Fitting an antibody to a LuxR-family regulator

A helical surface that mixes oily side chains with charged ones poses a chemical problem: a partner must displace water from the first kind without leaving the second buried and unpaired. Here that surface belongs to a LuxR C-terminal-related transcriptional regulator from Cohnella ginsengisoli, and the binder is an antibody Fv. All structures and outcomes below are computed, and none is a laboratory measurement.

Target sequence: MPSEPLTPREREVARRLVMGETNAQIGASLYMSEAAVKKHVNAMLSKYGLRNRTQLAARLLEKGAERLGH

Starting design: VH: QVQLQQPGAELVKPGASVRLSCKASGYTFSYYIVYWVRQRPGQGLQSIGGILALFDVTNFNERFKTKATLTVDKSSSIAYLQLNSLTSEDSAVYYCTRTYAPAVDKYSDYWGQGTLVTVSA VL: DIQMTQTTSSLSASLGDRVTISCRASQDVTGQLNWYQQKPDGTVKLLIYYASNLYSGVSSRFSGSGSGTDYSLTIKNLEQEDIATYFCQQRYIPPGTFGGGTKLEIK

The predicted pose of the binder on its target:
Amino acid sequence: MPSEPLTPREREVARRLVMGETNAQIGASLYMSEAAVKKHVNAMLSKYGLRNRTQLAARLLEKGAERLGH
Amino acid sequence: QVQLQQPGAELVKPGASVRLSCKASGYTFSYYIVYWVRQRPGQGLQSIGGILALFDVTNFNERFKTKATLTVDKSSSIAYLQLNSLTSEDSAVYYCTRTYAPAVDKYSDYWGQGTLVTVSA
Amino acid sequence: DIQMTQTTSSLSASLGDRVTISCRASQDVTGQLNWYQQKPDGTVKLLIYYASNLYSGVSSRFSGSGSGTDYSLTIKNLEQEDIATYFCQQRYIPPGTFGGGTKLEIK
């Protein structure tokens, strides 16, 4: 469980991250800079206490839609 | 037994649209990405894009962003590929295939039999 | 996109032979490389995932190897049923791109 809820923008980034998109690809899809995407990914890593995006992708899919807004 | 069922053939006129179906059975549809793959006559396989029903999120090969639309009907476990503004260059076999979304090692373990789309006057 | 190259487009071999099919990526794909078999009737099946893992139910006559940008599929003791076109696919960065295929024929 995350230490605090994901923001709406973090959920949008998470939906793309689980499809395997790079930060650059996510940025193109969401009209954000790659740096802004990285900042959101890092915020999510902190909220979940995880060290990398592979762990994050697995954790987001573990509970299904309830983490990304069903 | 996992199955991805596709119609065998579609005959369409130039300029029209077609919607291809891929009916899934034997597994939990919402946790799998359904990918679509095109194969023109005598040519190799070309990725079109994928859709994850669980989050209703798509990922496209850039070449197909305006040509194709991906949707799902979760209640019926059907994935759809819609192709617009058809030309003879769109004549091909279109496959659907699946990838378990939680998997670290991404692979397509089951494939539909493919739908032959023929665009002819 | 990551380009995948199979320089050999067709290959002819005899029953019982050992054949090796090569696949090269335009950049390091970290072993995220799969092999598929497409039979003449169009049926596609997964053989190898993550470079060297044999998919469940696939004959142990098939094996995969490689790393970085260079990968190969080996088929031992070639049988008539191995007549097919073989495709590699990278899944490291979307879109998952395929090699051009290698058509195997038995003489």

Numbering runs sequentially along each chain. Binder residues are marked heavy-chain or light-chain; all others are the target's.

1. Heavy-chain Leu52, in CDR-H2, rests against target Met19. What follows from changing leucine 52 to lysine? Prediction: The variant comes out far behind the starting design, with no reliable pose. Placing a charge against methionine probably costs hydration and offers little in return.

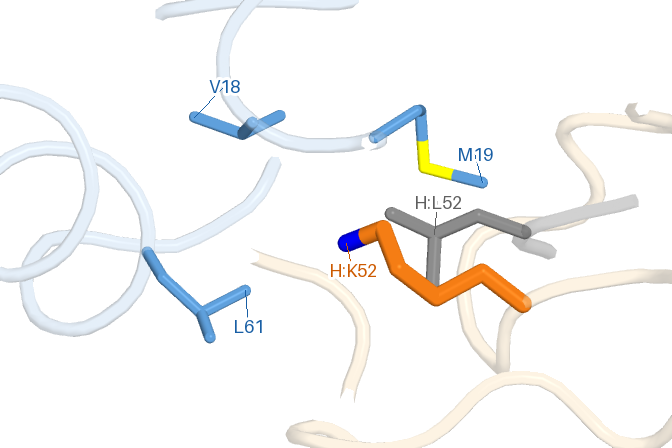
Heavy-chain leucine 52 to lysine near Val18, Met19 and Leu61, with the old side chain gray, the new orange and target residues blue. Here and below, any dashes link polar atoms that lie close in one sampled model; the text goes by what most predictions agree on, which may be fewer bonds.

2. At the same contact with Met19, how does heavy-chain leucine 52 to methionine fare? Prediction: The calculation disfavors it and leaves the placement uncertain. Methionine is also nonpolar, so leucine's branched, less flexible shape may matter too.

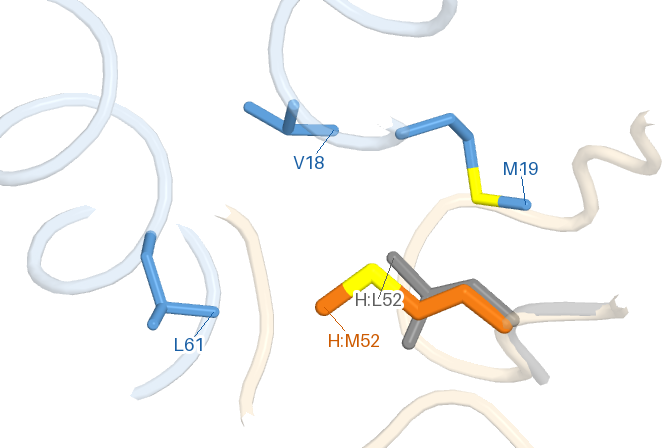
Heavy-chain leucine 52 to methionine near Val18, Met19 and Leu61.

3. Light-chain Pro94, in CDR-L3, touches target Gly20 and hydrogen-bonds through its backbone to Gln25. What about proline 94 to lysine? Prediction: It falls behind, and no convincing complex emerges. Although target Glu21 is nearby, a long charged chain may fit this close approach poorly.

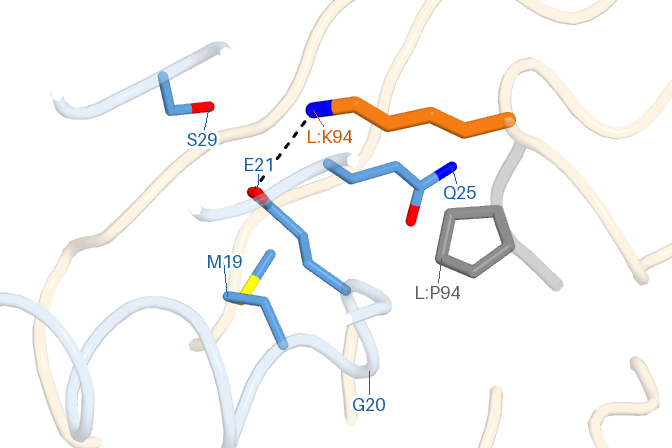
Light-chain proline 94 to lysine near Gly20, Glu21 and Gln25.

4. Heavy-chain Ala101, in CDR-H3, meets target Leu61. What does alanine 101 to isoleucine do? Prediction: It comes out about level, and the starting design stays. Isoleucine still meets Leu61, while heavy-chain Leu52 picks up Val18. The extra bulk seems tolerated without clear benefit.

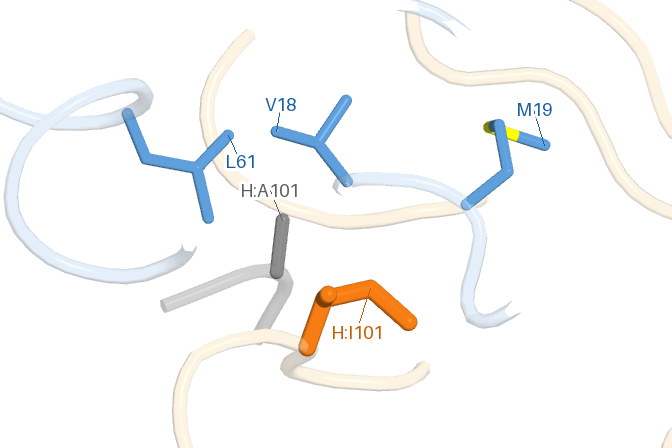
Heavy-chain alanine 101 to isoleucine near Val18, Met19 and Leu61, with the old binder overlaid on the new pose.

5. Heavy-chain Val57, in CDR-H2, lies against target Arg15 and Met19. How does valine 57 to tyrosine compare? Prediction: Tyrosine is disfavored, and its pose is doubtful. A ring may need more room than these two long side chains leave.

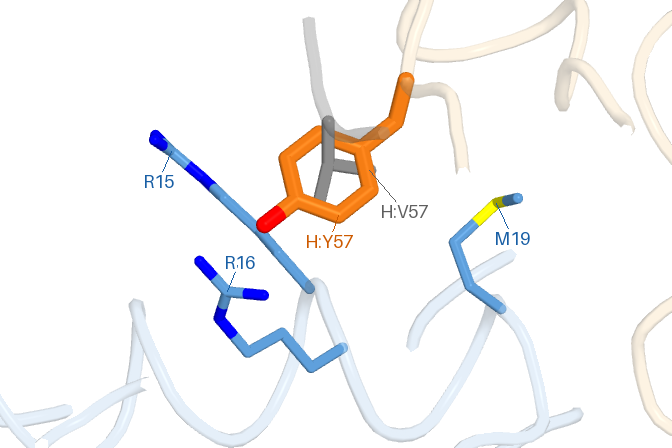
Heavy-chain valine 57 to tyrosine near Arg15, Arg16 and Met19.

6. Heavy-chain Asn59, in CDR-H2, hydrogen-bonds to target Glu21. What happens with asparagine 59 to tyrosine? Prediction: The design drops far behind, with no dependable arrangement. Tyrosine can also donate a hydrogen bond, but its much larger side chain may crowd the site.

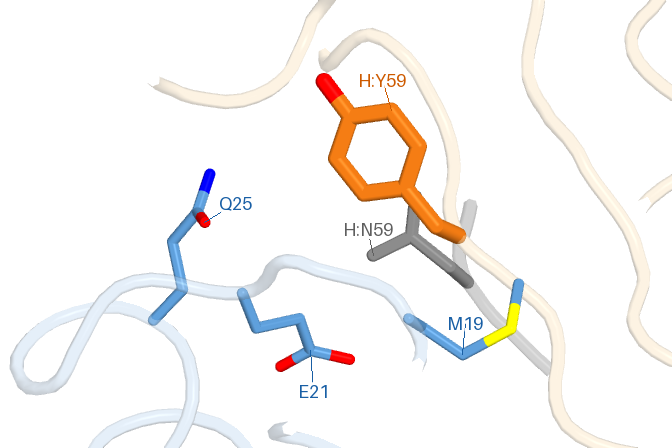
Heavy-chain asparagine 59 to tyrosine near Met19, Glu21 and Gln25.

7. Heavy-chain Phe55, in CDR-H2, covers target Val18, Leu61, Gly64 and Leu68, and its backbone hydrogen-bonds to Arg15. What is the effect of phenylalanine 55 to lysine? Prediction: The calculation strongly disfavors it and cannot settle on a pose. Lysine presumably cannot replace a broad ring on this oily patch, and Arg15 may repel it.

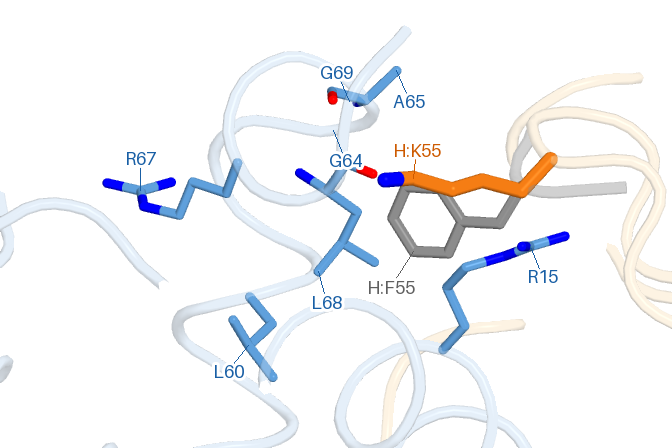
Heavy-chain phenylalanine 55 to lysine near Arg15, Gly64 and Leu68, with the variant overlaid on the earlier pose.

8. Heavy-chain Pro102, in CDR-H3, presses on target Leu61. Where does proline 102 to glycine land? Prediction: It comes out ahead and becomes the best design so far. Glycine only grazes Thr54, Ala57, Ala58 and Leu61, but heavy-chain Tyr31, Leu52 and Leu54 gain contacts with Ala65, Val18 and Leu61, respectively. Heavy-chain Phe55 loses Leu68, and light-chain Pro94 loses its hydrogen bond to Gln25. A freer loop may let its neighbors settle against the helix.

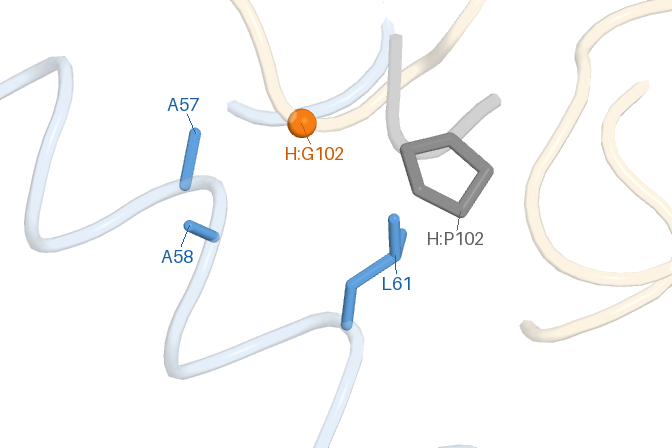
Heavy-chain proline 102 to glycine near Ala57, Ala58 and Leu61.

9. Heavy-chain Leu52 now sits against target Val18. How does leucine 52 to histidine do? Prediction: It trails the best design so far by a wide margin, without a trustworthy pose. Alongside lysine and methionine, this suggests that polarity costs most here, though shape also counts.

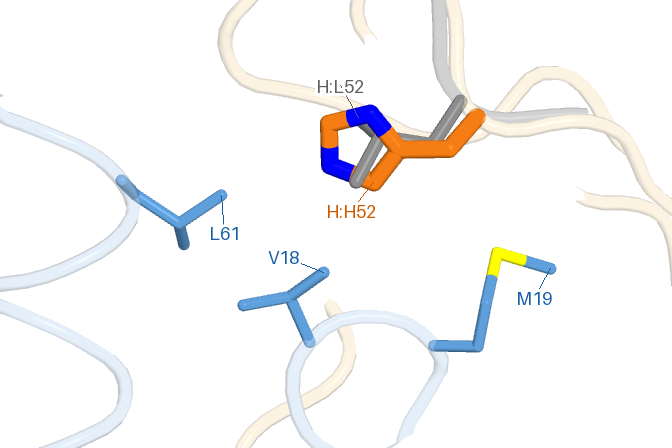
Heavy-chain leucine 52 to histidine near Val18, Met19 and Leu61.

10. Heavy-chain Ile33, in CDR-H1, leans on target Met19. What comes of isoleucine 33 to asparagine? Prediction: The change is heavily disfavored, and the binder's position is unresolved. An amide probably gives up nonpolar contact and finds no good hydrogen-bond partner in methionine.

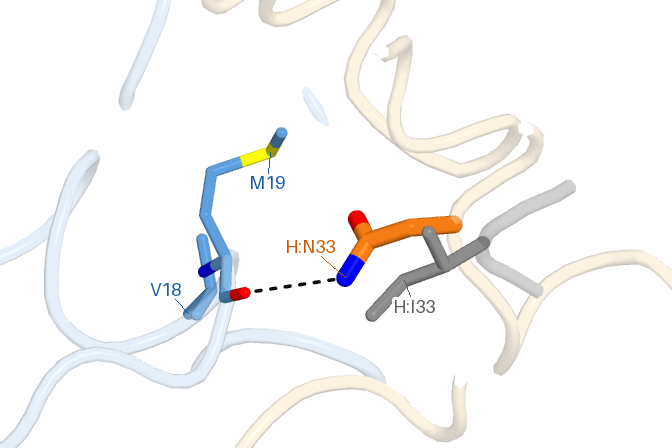
Heavy-chain isoleucine 33 to asparagine near Val18 and Met19.

11. Light-chain Ile93, in CDR-L3, currently touches target Gln25. What results from isoleucine 93 to leucine? Prediction: Leucine comes out behind. It touches Thr22 instead, while heavy-chain Leu54 loses Leu61 and Leu68, and heavy-chain Lys106 loses a hydrogen bond to the Val18 backbone. Moving the branch point may shift the whole binder.

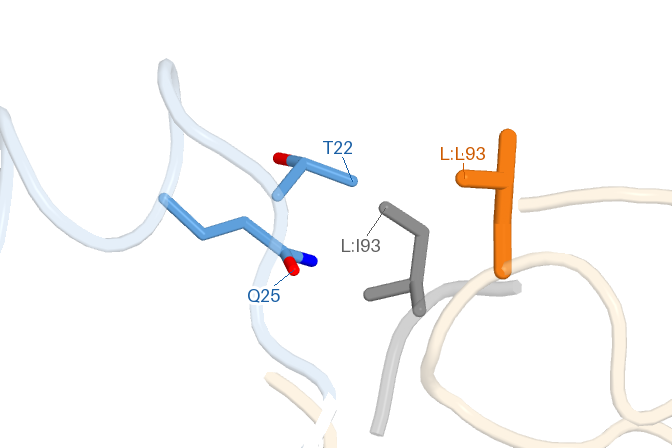
Light-chain isoleucine 93 to leucine near Thr22 and Gln25.

12. Heavy-chain Ala101 still contacts target Leu61. How is alanine 101 to phenylalanine received? Prediction: It finishes far behind, with no credible docking. Isoleucine was tolerated, albeit before the glycine change, so a rigid ring may exceed the available space.

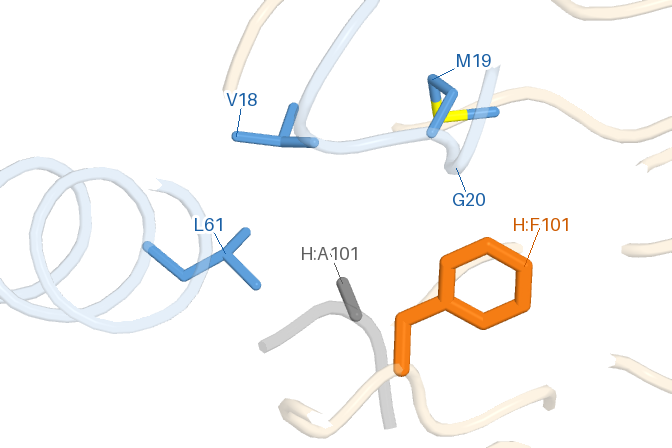
Heavy-chain alanine 101 to phenylalanine near Val18, Met19 and Leu61.

13. Light-chain Pro94 now lies along target Gly20, Glu21 and Gln25. What does proline 94 to valine bring? Prediction: The calculation favors it, and it joins the glycine in the best design so far. Valine touches Glu21 and restores the backbone hydrogen bond to Gln25. Heavy-chain Val104 reaches Arg53, and heavy-chain Asn59 trades its Glu21 hydrogen bond for contact with Met19. Light-chain Tyr92 and Ile93 lose Thr22 and Gln25, respectively. Valine may relax the backbone while staying compact, unlike lysine.

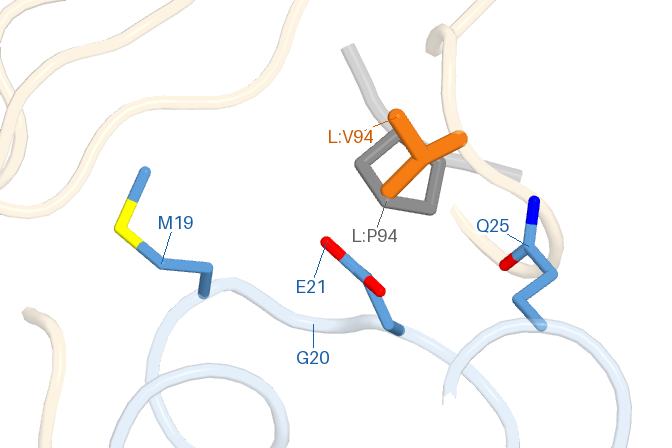
Light-chain proline 94 to valine near Gly20, Glu21 and Gln25.

14. Heavy-chain Tyr100, in CDR-H3, rests on target Leu61. What about tyrosine 100 to glutamate? Prediction: This one falls behind. Glutamate makes no lasting target contact, heavy-chain Tyr31 and Val104 lose Leu61 and Arg53, and heavy-chain Gly102 loses a backbone hydrogen bond with Ala58. A carboxylate likely prefers water to leucine, unsettling the loop.

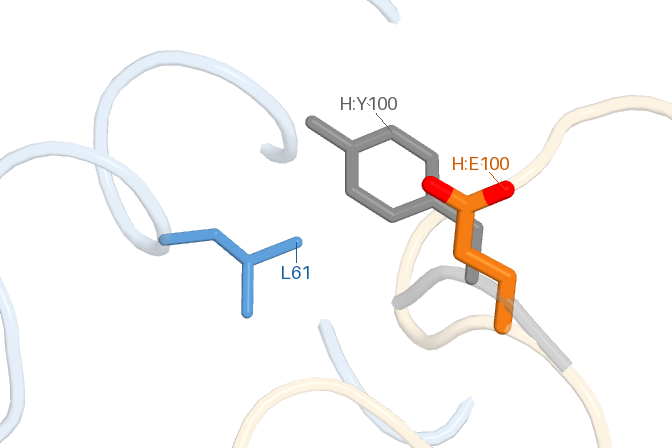
Heavy-chain tyrosine 100 to glutamate near Leu61.

15. Heavy-chain Tyr31, in CDR-H1, touches target Leu61 and Ala65. How does tyrosine 31 to leucine compare? Prediction: Leucine comes out ahead and is carried forward. It keeps only the Leu61 contact, while the heavy-chain Asp56 backbone gains a hydrogen bond to Arg15. A smaller nonpolar side chain may let the neighboring CDR-H2 seat better.

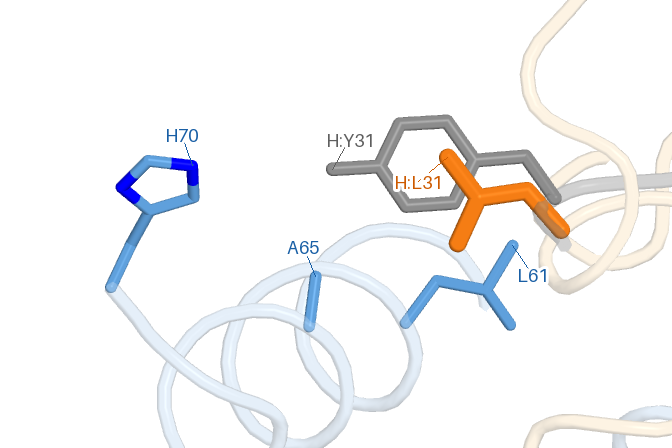
Heavy-chain tyrosine 31 to leucine near Leu61 and Ala65.

16. The backbone of heavy-chain Thr58, in CDR-H2, hydrogen-bonds to target Arg16. What is the effect of threonine 58 to serine? Prediction: The two are roughly even, so threonine stays. Serine retains the bond, and heavy-chain Asn59 regains its own to Glu21. A backbone interaction plausibly has little need of threonine's methyl group.

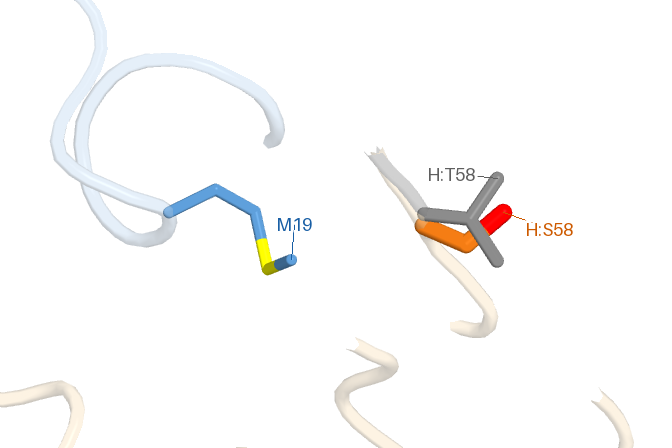
Heavy-chain threonine 58 to serine near Met19.

17. Heavy-chain Val57 remains against target Arg15 and Met19. What follows from valine 57 to tryptophan? Prediction: It is strongly disfavored, and no clear binding mode appears. As with tyrosine, the likely problem is too much bulk.

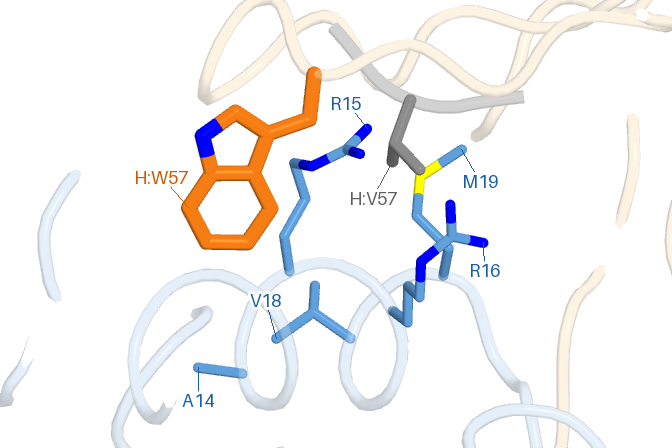
Heavy-chain valine 57 to tryptophan near Arg15, Val18 and Met19.

The best design overall comes from round 15. It combines heavy-chain proline 102 to glycine, light-chain proline 94 to valine and heavy-chain tyrosine 31 to leucine. It comes out far ahead of the start in the prediction, with moderate confidence in its interface.

Final design: VH: QVQLQQPGAELVKPGASVRLSCKASGYTFSLYIVYWVRQRPGQGLQSIGGILALFDVTNFNERFKTKATLTVDKSSSIAYLQLNSLTSEDSAVYYCTRTYAGAVDKYSDYWGQGTLVTVSA VL: DIQMTQTTSSLSASLGDRVTISCRASQDVTGQLNWYQQKPDGTVKLLIYYASNLYSGVSSRFSGSGSGTDYSLTIKNLEQEDIATYFCQQRYIVPGTFGGGTKLEIK

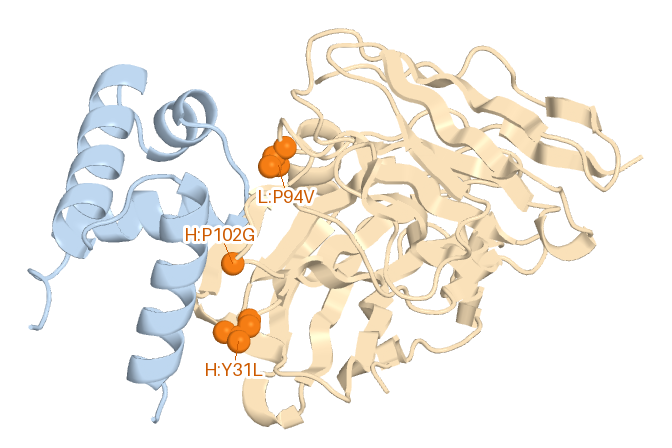
The final complex, with the target pale blue, the binder pale orange and side chains differing from the start as orange spheres.

The predictions favor nonpolar cover for two parts of this target. Around Val18 and Met19, they favor heavy-chain Ile33, Leu52 and Val57, all branched and modest in size, plus the ring of Phe55. Against Leu61, they favor heavy-chain Leu31 and Tyr100, with a small or aliphatic residue at 101; heavy-chain Leu54 also lies there but is untested. Glycine is preferred to proline at heavy-chain 102, and compact, beta-branched side chains suit light-chain 93 and 94.

The modelled hydrogen bonds rely on backbone atoms: heavy-chain Phe55 and Asp56 to Arg15, heavy-chain Thr58 to Arg16, heavy-chain Gly102 to Ala58, and light-chain Val94 to Gln25. Heavy-chain Tyr35 and Lys106 reach the target's backbone at Met19 and Val18.

The calculations argue against the polar or charged replacements tried at heavy-chain 33, 52, 55 and 100, lysine at light-chain 94, and aromatic rings at heavy-chain 57, 59 and 101. Even the close substitutes, methionine at heavy-chain 52 and leucine at light-chain 93, are disfavored, suggesting that this target selects for shape as well as oiliness.